The target is a PpiC domain-containing protein: MRRIDRRNNPRKAHVRHILVANKPQAREILELIQNSKKPLKEFKKLAKKYSNCPSGSKKGDLGDFIEGQMALDFEKAVWEMEPESTPAKFVKTQFGYHIIWVHSKSALNS

Starting binder: SEAKRYLKEAWRLYQEGASKREVRRVFDRFKDAAKREAGSDGVPSFLAGLSPEEKKAAYELAEFLGFIQ

In silico complex, binder last:
């Protein structure tokens, strides 16, 4: 049985993120989302209020990304997450700490 | 500080419509200076200490130049 070659059938994902420079702040934001009765609504509110990225004005919405287009640790977290689930952790990159929400994942060529 | 001077210069160039290459060149100097001035976490540690306006500039520039995600 042949394995699917990811180089020929890359995945795509629709994601949101909140990016902050301060690790304790990222932890606090993550906890607020995890403790909310409406985690996505809370995520969107906190993205607009606290995210340092321009995408914060769009409630953290980054749109679609193709496999290979994201920073390594960010992308690893995206592929490990169940779509539309409350984030379990934040992810460090060179510009700070990301809390990530994955809306959907699919094969690009499917 | 040296990092803040580079950040201000990169932001000015960006706002004035300078080429991505020109903005990137100055922003790379910002990153290098921030790493030298910051503690164990490098650029994120430096960014955490910036004013809201300075953070907005740094992160908008980083996104424009393709460094975010």
């Amino acid at each position: 049985m042949r394995r699917i070659d990811r180089r020929n059938n890359p995945r795509k994902a629709h994601v949101r993120h909140i990016l902050v420079a301060n690790k304790p702040q990222a932890r606090e934001i993550l906890e607020l989302i995890q403790n909310s009765k409406k985690p996505l609504k809370e995520f969107k509110k906190l993205a607009k209020k606290y995210s340092n990225c321009p995408s914060g004005s769009k409630k953290g919405d980054l749109g679609d990304f193709i496999e290979g287009q994201m920073a390594l640790d960010f992308e690893k977290a995206v592929w490990e997450m169940e779509p539309e689930s409350t984030p379990a952790k934040f992810v460090k990159t060179q510009f700070g700490y990301h809390i990530i929400w994955v809306h959907s994942k699919s094969a690009l060529n499917s | 500080s040296e990092a803040k001077r580079y950040l201000k210069e990169a932001w000015r160039l960006y706002q004035e419509g300078a080429s991505k290459r020109e903005v990137r060149r100055v922003f790379d100097r910002f990153k290098d200076a921030a790493k030298r001035e910051a503690g164990s976490d490098g650029v994120p540690s430096f960014l955490a200490g910036l004013s809201p306006e300075e953070k907005k500039a740094a992160y908008e520039l980083a996104e424009f130049l393709g460094f975010i995600q």

All structures and outcomes here are computed predictions, untested by experiment.

Problem: True or false: alanine in place of the binder's Glu60, with glutamate in place of its Ile68, weakens predicted binding.

Solution: True, greatly. Glu60 lies against target Pro54, and Ile68 against target Leu19, Cys53 and Phe95, but the variant cannot be placed reliably. A charge probably suits that nonpolar patch poorly, though neither substitution is tested alone. The starting binder remains the template, the design on which variants are built.

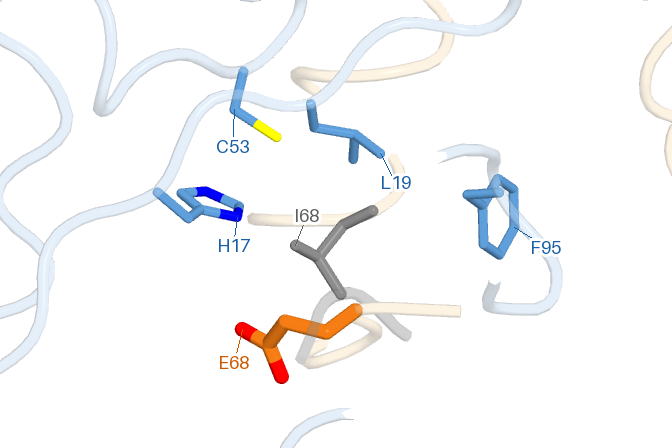
Glutamate (orange) in place of Ile68 (gray), overlaid on the template's pose, with target His17, Leu19, Cys53 and Phe95 (blue). Only one of the repeated predictions is pictured each time, with dashes for its possible hydrogen bonds; the text counts only contacts that most of the models share.

Problem: Is complex formation favoured or disfavoured by leucine in place of Lys31?

Solution: Strongly favoured, in the prediction. Both side chains reach from the binder's second helix to target Phe95. Leucine likely offers the ring a better hydrophobic surface, with no charge to bury. This variant becomes the template.

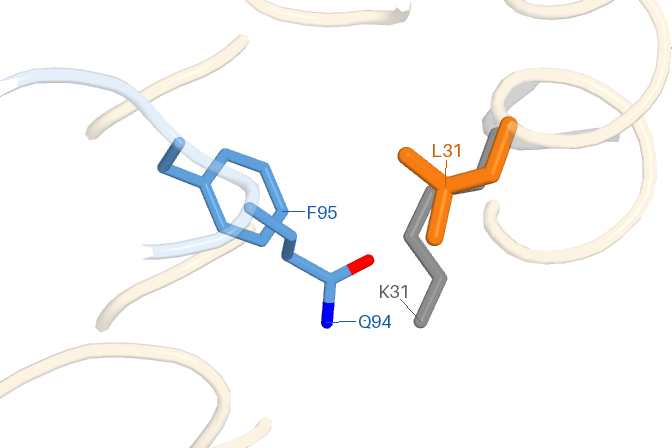
Leucine in place of Lys31, with target Gln94 and Phe95.

Problem: Would I regret ordering proline in place of Ala48 with aspartate in place of Glu63?

Solution: Probably; predicted binding gets much worse. Ala48 touches target Ala21 and Glu63 touches target Pro54, whereas the variant has no dependable bound arrangement. Proline may distort the third helix, and the shorter aspartate may lack reach. The template stays.

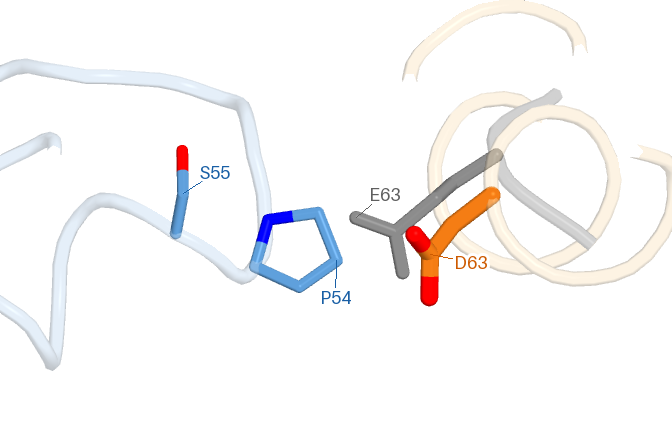
Aspartate in place of Glu63, with target Pro54 and Ser55.

Problem: Is isoleucine in place of Ala58 favourable or unfavourable for binding?

Solution: It is predicted to be very unfavourable, and is dropped. Ala58, in the fourth helix, has no lasting target contact, while isoleucine reaches target Phe95. Binder Gln69 gains hydrogen bonds to target His17 and Ser55, although Ala48 leaves target Ala21. These contacts do not explain so large a decline.

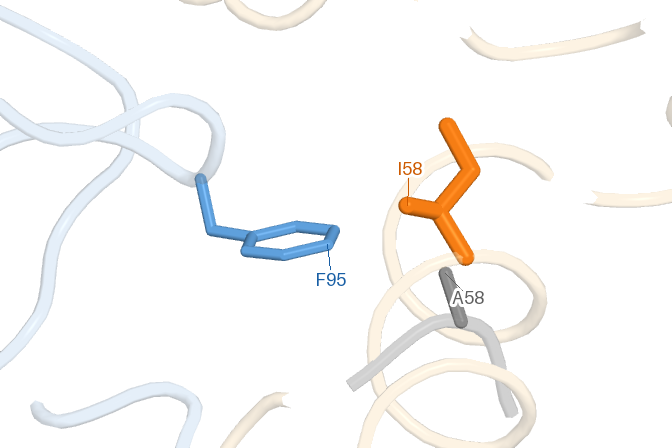
Isoleucine in place of Ala58, with target Phe95.

Problem: True or false: phenylalanine in place of Leu31, with tryptophan in place of Leu47, weakens predicted binding.

Solution: True, by a wide margin. Both leucines rest on target Phe95, and the variant finds no convincing position on the target. Two bulky rings may overfill the space that receives Phe95. The template keeps its leucines.

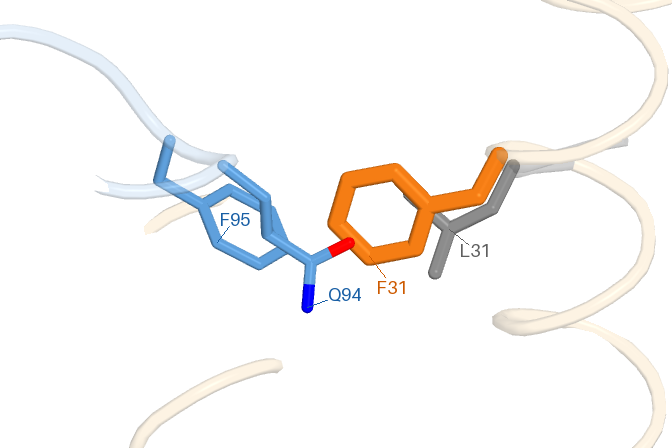
Phenylalanine in place of Leu31, overlaid on the template's pose, with target Gln94 and Phe95.

Problem: Is complex formation favoured or disfavoured by isoleucine in place of Leu31 with proline in place of Ala62?

Solution: Heavily disfavoured, as modelled. Ile31 only grazes target Gln94 and Phe95. Pro62 keeps alanine's contact with that ring, but the binder shifts and its Tyr59 loses a hydrogen bond to the backbone of target Phe95. Proline may bend the fourth helix, though either substitution could be responsible. Neither is kept.

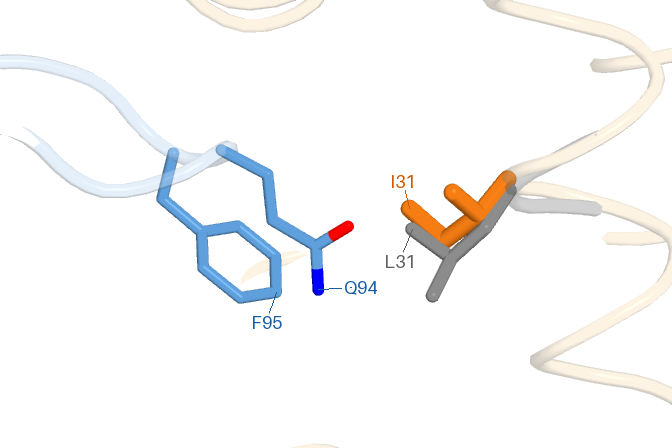
Isoleucine in place of Leu31, with target Gln94 and Phe95 and the template overlaid on the new pose.

Problem: Would I regret ordering glycine in place of Ala62 with methionine in place of Glu63?

Solution: Probably; binding is expected to worsen. Methionine touches target Cys53 as well as Pro54, but glycine nearly loses alanine's contact with target Phe95, and Ile68 leaves target Cys53. The missing methyl group and a looser helix may outweigh any gain. The template stands.

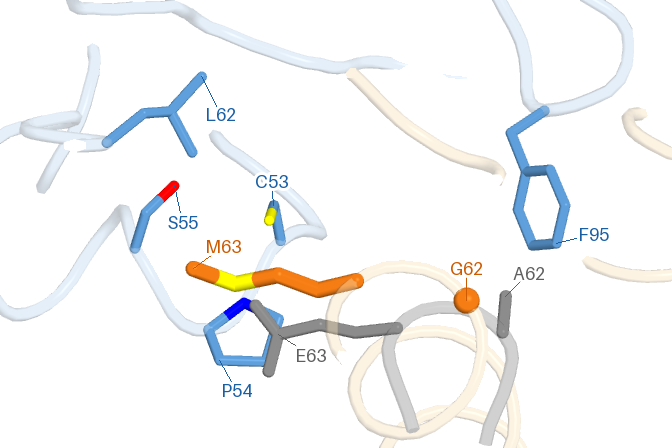
Glycine in place of Ala62 and methionine in place of Glu63, with target Cys53, Pro54 and Phe95.

Problem: Is aspartate in place of Ser45, with leucine in place of binder Gln69, favourable or unfavourable for binding?

Solution: Favourable, by prediction, and both enter the template. Neither serine nor aspartate at this third-helix position contacts the target steadily. At the binder's tail, leucine retains glutamine's contacts with target Leu62 and Phe65 and adds target Phe74; binder Lys55 also meets target Asn52. Extra nonpolar packing may help, but the credit cannot be divided.

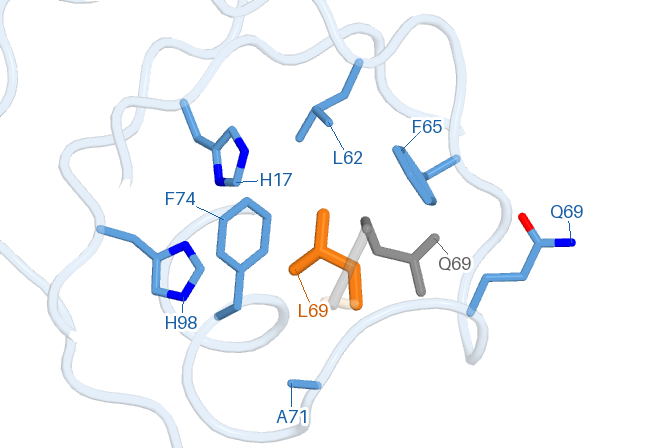
Leucine in place of binder Gln69, with target Leu62, Phe65 and Phe74.

Problem: True or false: leucine in place of Pro44, with isoleucine in place of Phe67, weakens predicted binding.

Solution: True, sharply, so neither is kept. Pro44 sits against target Gln94 and Gly96; leucine meets target Ala21, Phe95 and Gly96. Ile67 still touches target Phe95, but binder Asp41 loses its backbone hydrogen bond to target Lys92. Proline's rigidity, the aromatic ring of Phe67, or both may matter.

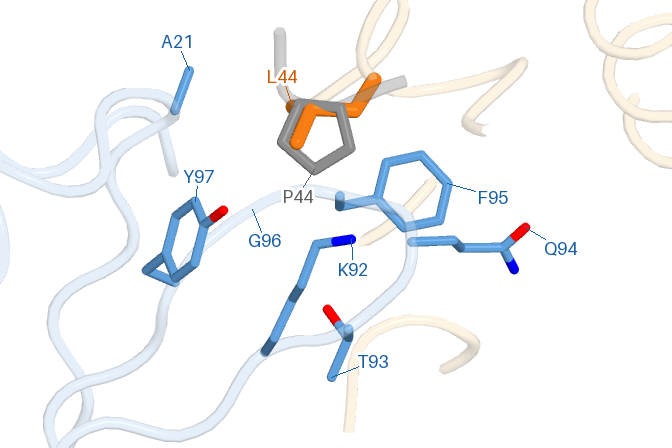
Leucine in place of Pro44, with target Ala21 and Lys92 through Tyr97.

Problem: Is complex formation favoured or disfavoured by isoleucine in place of Leu47?

Solution: Disfavoured, according to the prediction. Isoleucine keeps the contact with target Phe95 and adds target Ala21, while Lys55 leaves target Asn52. Branching next to the backbone may fit the third helix less well. Leu47 stays.

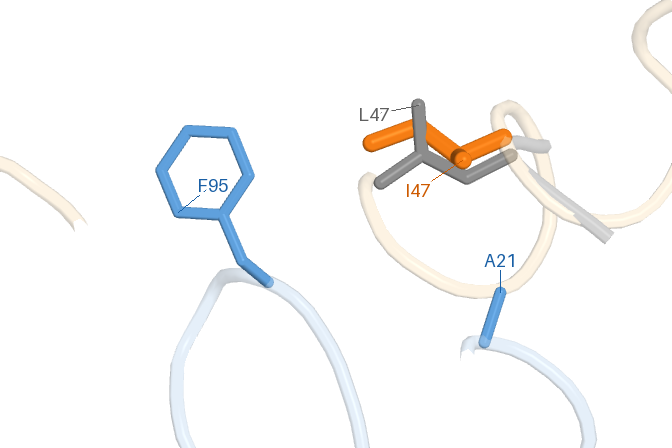
Isoleucine in place of Leu47, with target Ala21 and Phe95.

Problem: Would I regret ordering isoleucine in place of Leu47 with tryptophan in place of Phe67?

Solution: Probably; modelled binding gets worse. Both positions still touch target Phe95, and tryptophan extends from its loop to target His17, Leu62, Met70 and His98. The binder shifts, losing the hydrogen bond to target Lys92. Ile47 already does worse alone, so tryptophan need not be harmful, but it fails to compensate. The template stays.

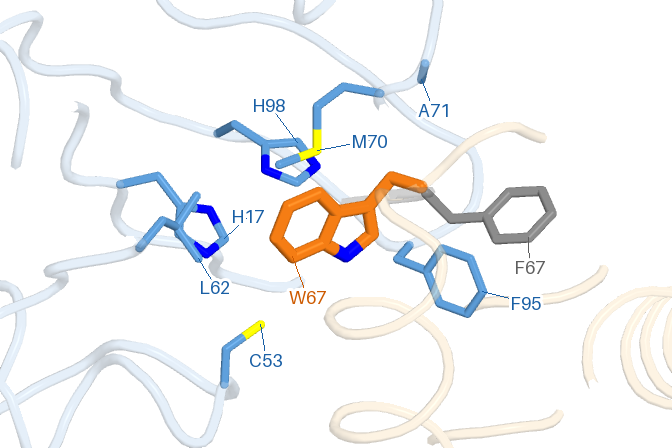
Tryptophan in place of Phe67, with target His17, Met70, Phe95 and His98 and the template overlaid on the new pose.

Problem: Is lysine in place of Gln15 favourable or unfavourable for binding?

Solution: Neither; the prediction looks neutral. This first-helix position makes no persistent target contact with either side chain, which likely explains its tolerance. The template keeps Gln15.

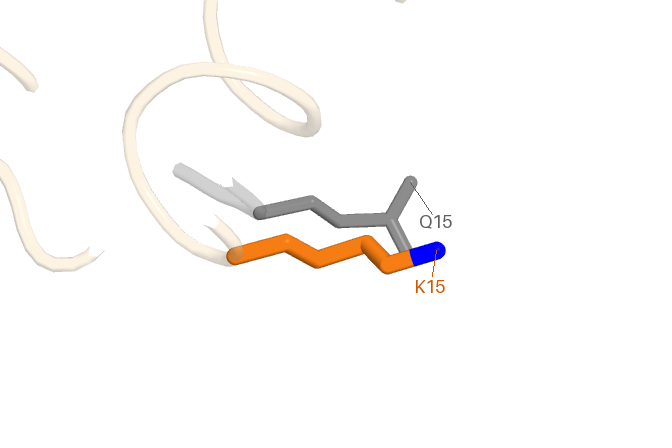
Lysine in place of Gln15, with no target residue near enough to draw.

Problem: True or false: asparagine in place of Pro44, with tryptophan in place of Ile68, weakens predicted binding.

Solution: True, so both are dropped. Where proline only packs, Asn44 hydrogen-bonds to the backbones of target Ala21 and Gln94. Trp68 spreads beyond target Leu19 and Phe95 to neighbours including His17 and Phe74. However, binder Asp41, Ala48 and Lys55 lose contacts, suggesting that the new interactions come at the expense of the existing fit.

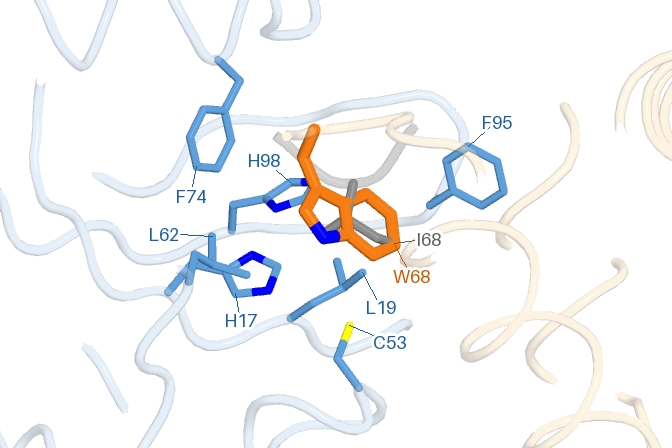
Tryptophan in place of Ile68, with target His17, Leu19, Phe74 and Phe95 and the template overlaid on the new pose.

Problem: Is complex formation favoured or disfavoured by leucine in place of both Tyr59 and Ile68?

Solution: It is computed to be strongly disfavoured. Leu59 retains target Asn52 but loses tyrosine's packing against target Leu19 and Phe95, along with its hydrogen bond. Leu68 leaves the same pair and merely brushes target Gln69 and Ala71 as the binder moves. The original residues probably anchor this patch together, and both stay.

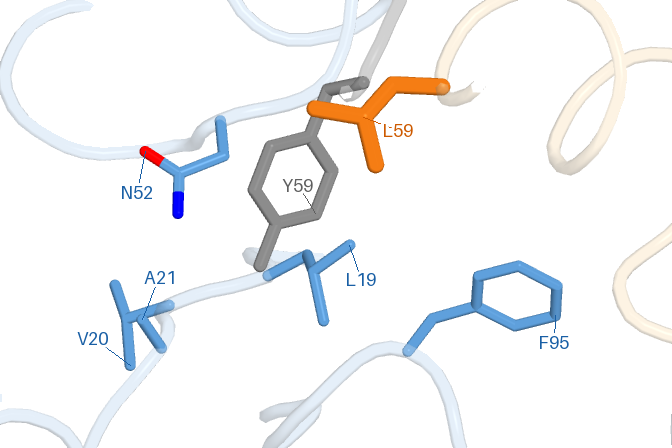
Leucine in place of Tyr59, with target Leu19, Asn52 and Phe95.

Problem: Would I regret ordering histidine in place of Glu63 with glutamine in place of Leu69?

Solution: No, predicted binding improves, and this becomes the template. Histidine, like glutamate, lies against target Pro54. The restored Gln69 trades leucine's contacts for packing on target Met70 and a backbone hydrogen bond to target Ser55. A ring may suit Pro54 better, but histidine's contribution is not isolated.

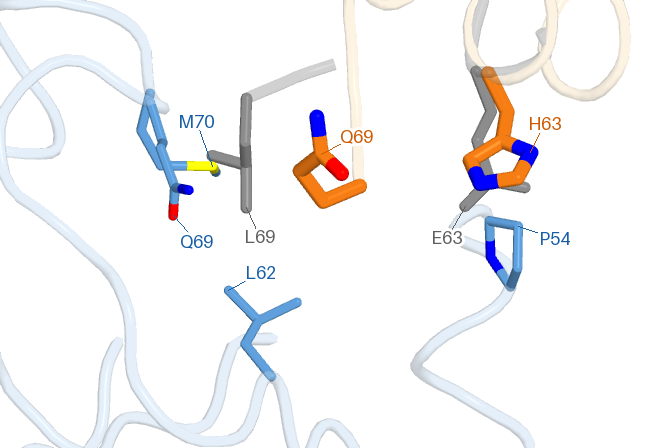
Histidine in place of Glu63 and glutamine in place of Leu69, with target Pro54, Leu62 and Met70 and the earlier binder overlaid on the new pose.

Problem: Is arginine in place of Leu31, with phenylalanine in place of Tyr59, favourable or unfavourable for binding?

Solution: Very unfavourable, as predicted. Arginine hydrogen-bonds to target Gln94 instead of covering target Phe95. Phe59 still meets target Leu19 and Asn52, but loses both the packing and the hydroxyl's hydrogen bond with Phe95. Stripping that residue of two partners is the likely cost. The template stands.

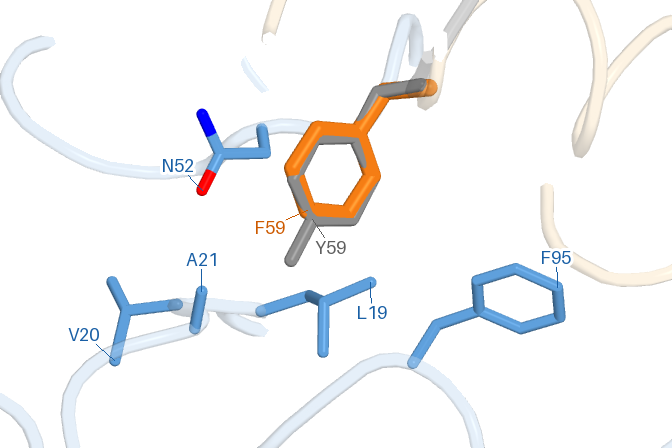
Phenylalanine in place of Tyr59, with target Leu19, Asn52 and Phe95.

The best design carries leucine in place of Lys31, aspartate in place of Ser45 and histidine in place of Glu63. Its interface is confidently modelled, and it is predicted to bind far better than the start.

Final sequence: SEAKRYLKEAWRLYQEGASKREVRRVFDRFLDAAKREAGSDGVPDFLAGLSPEEKKAAYELAHFLGFIQ

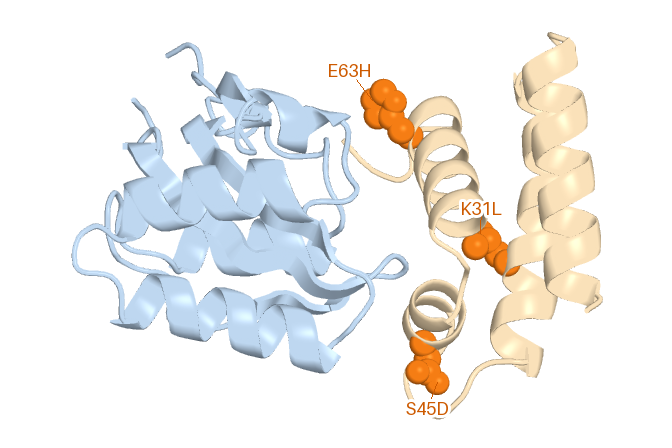
The final complex, with the target pale blue, the binder pale orange and side chains that differ from the start as orange spheres.

For this target, the predictions favour a snug hydrophobic pocket around its Phe95, formed by binder Phe27, Leu31, Leu47, Tyr59, Ala62, Phe67 and Ile68. Single substitutions support leucine at binder positions 31 and 47 and a small alanine at nearby 58. Paired substitutions suggest, less firmly, keeping a hydrogen-bonding tyrosine at 59, alanine at 62, phenylalanine at 67 and isoleucine at 68. Around the pocket, the preferred design sets Pro44 against target Gln94, Gly96 and Tyr97, and His63 against target Pro54.

The predictions argue against charged or oversized side chains in the pocket, and against new prolines or glycines in the contacting helices. Added contacts are a poor guide, since several variants gain them and still fare worse.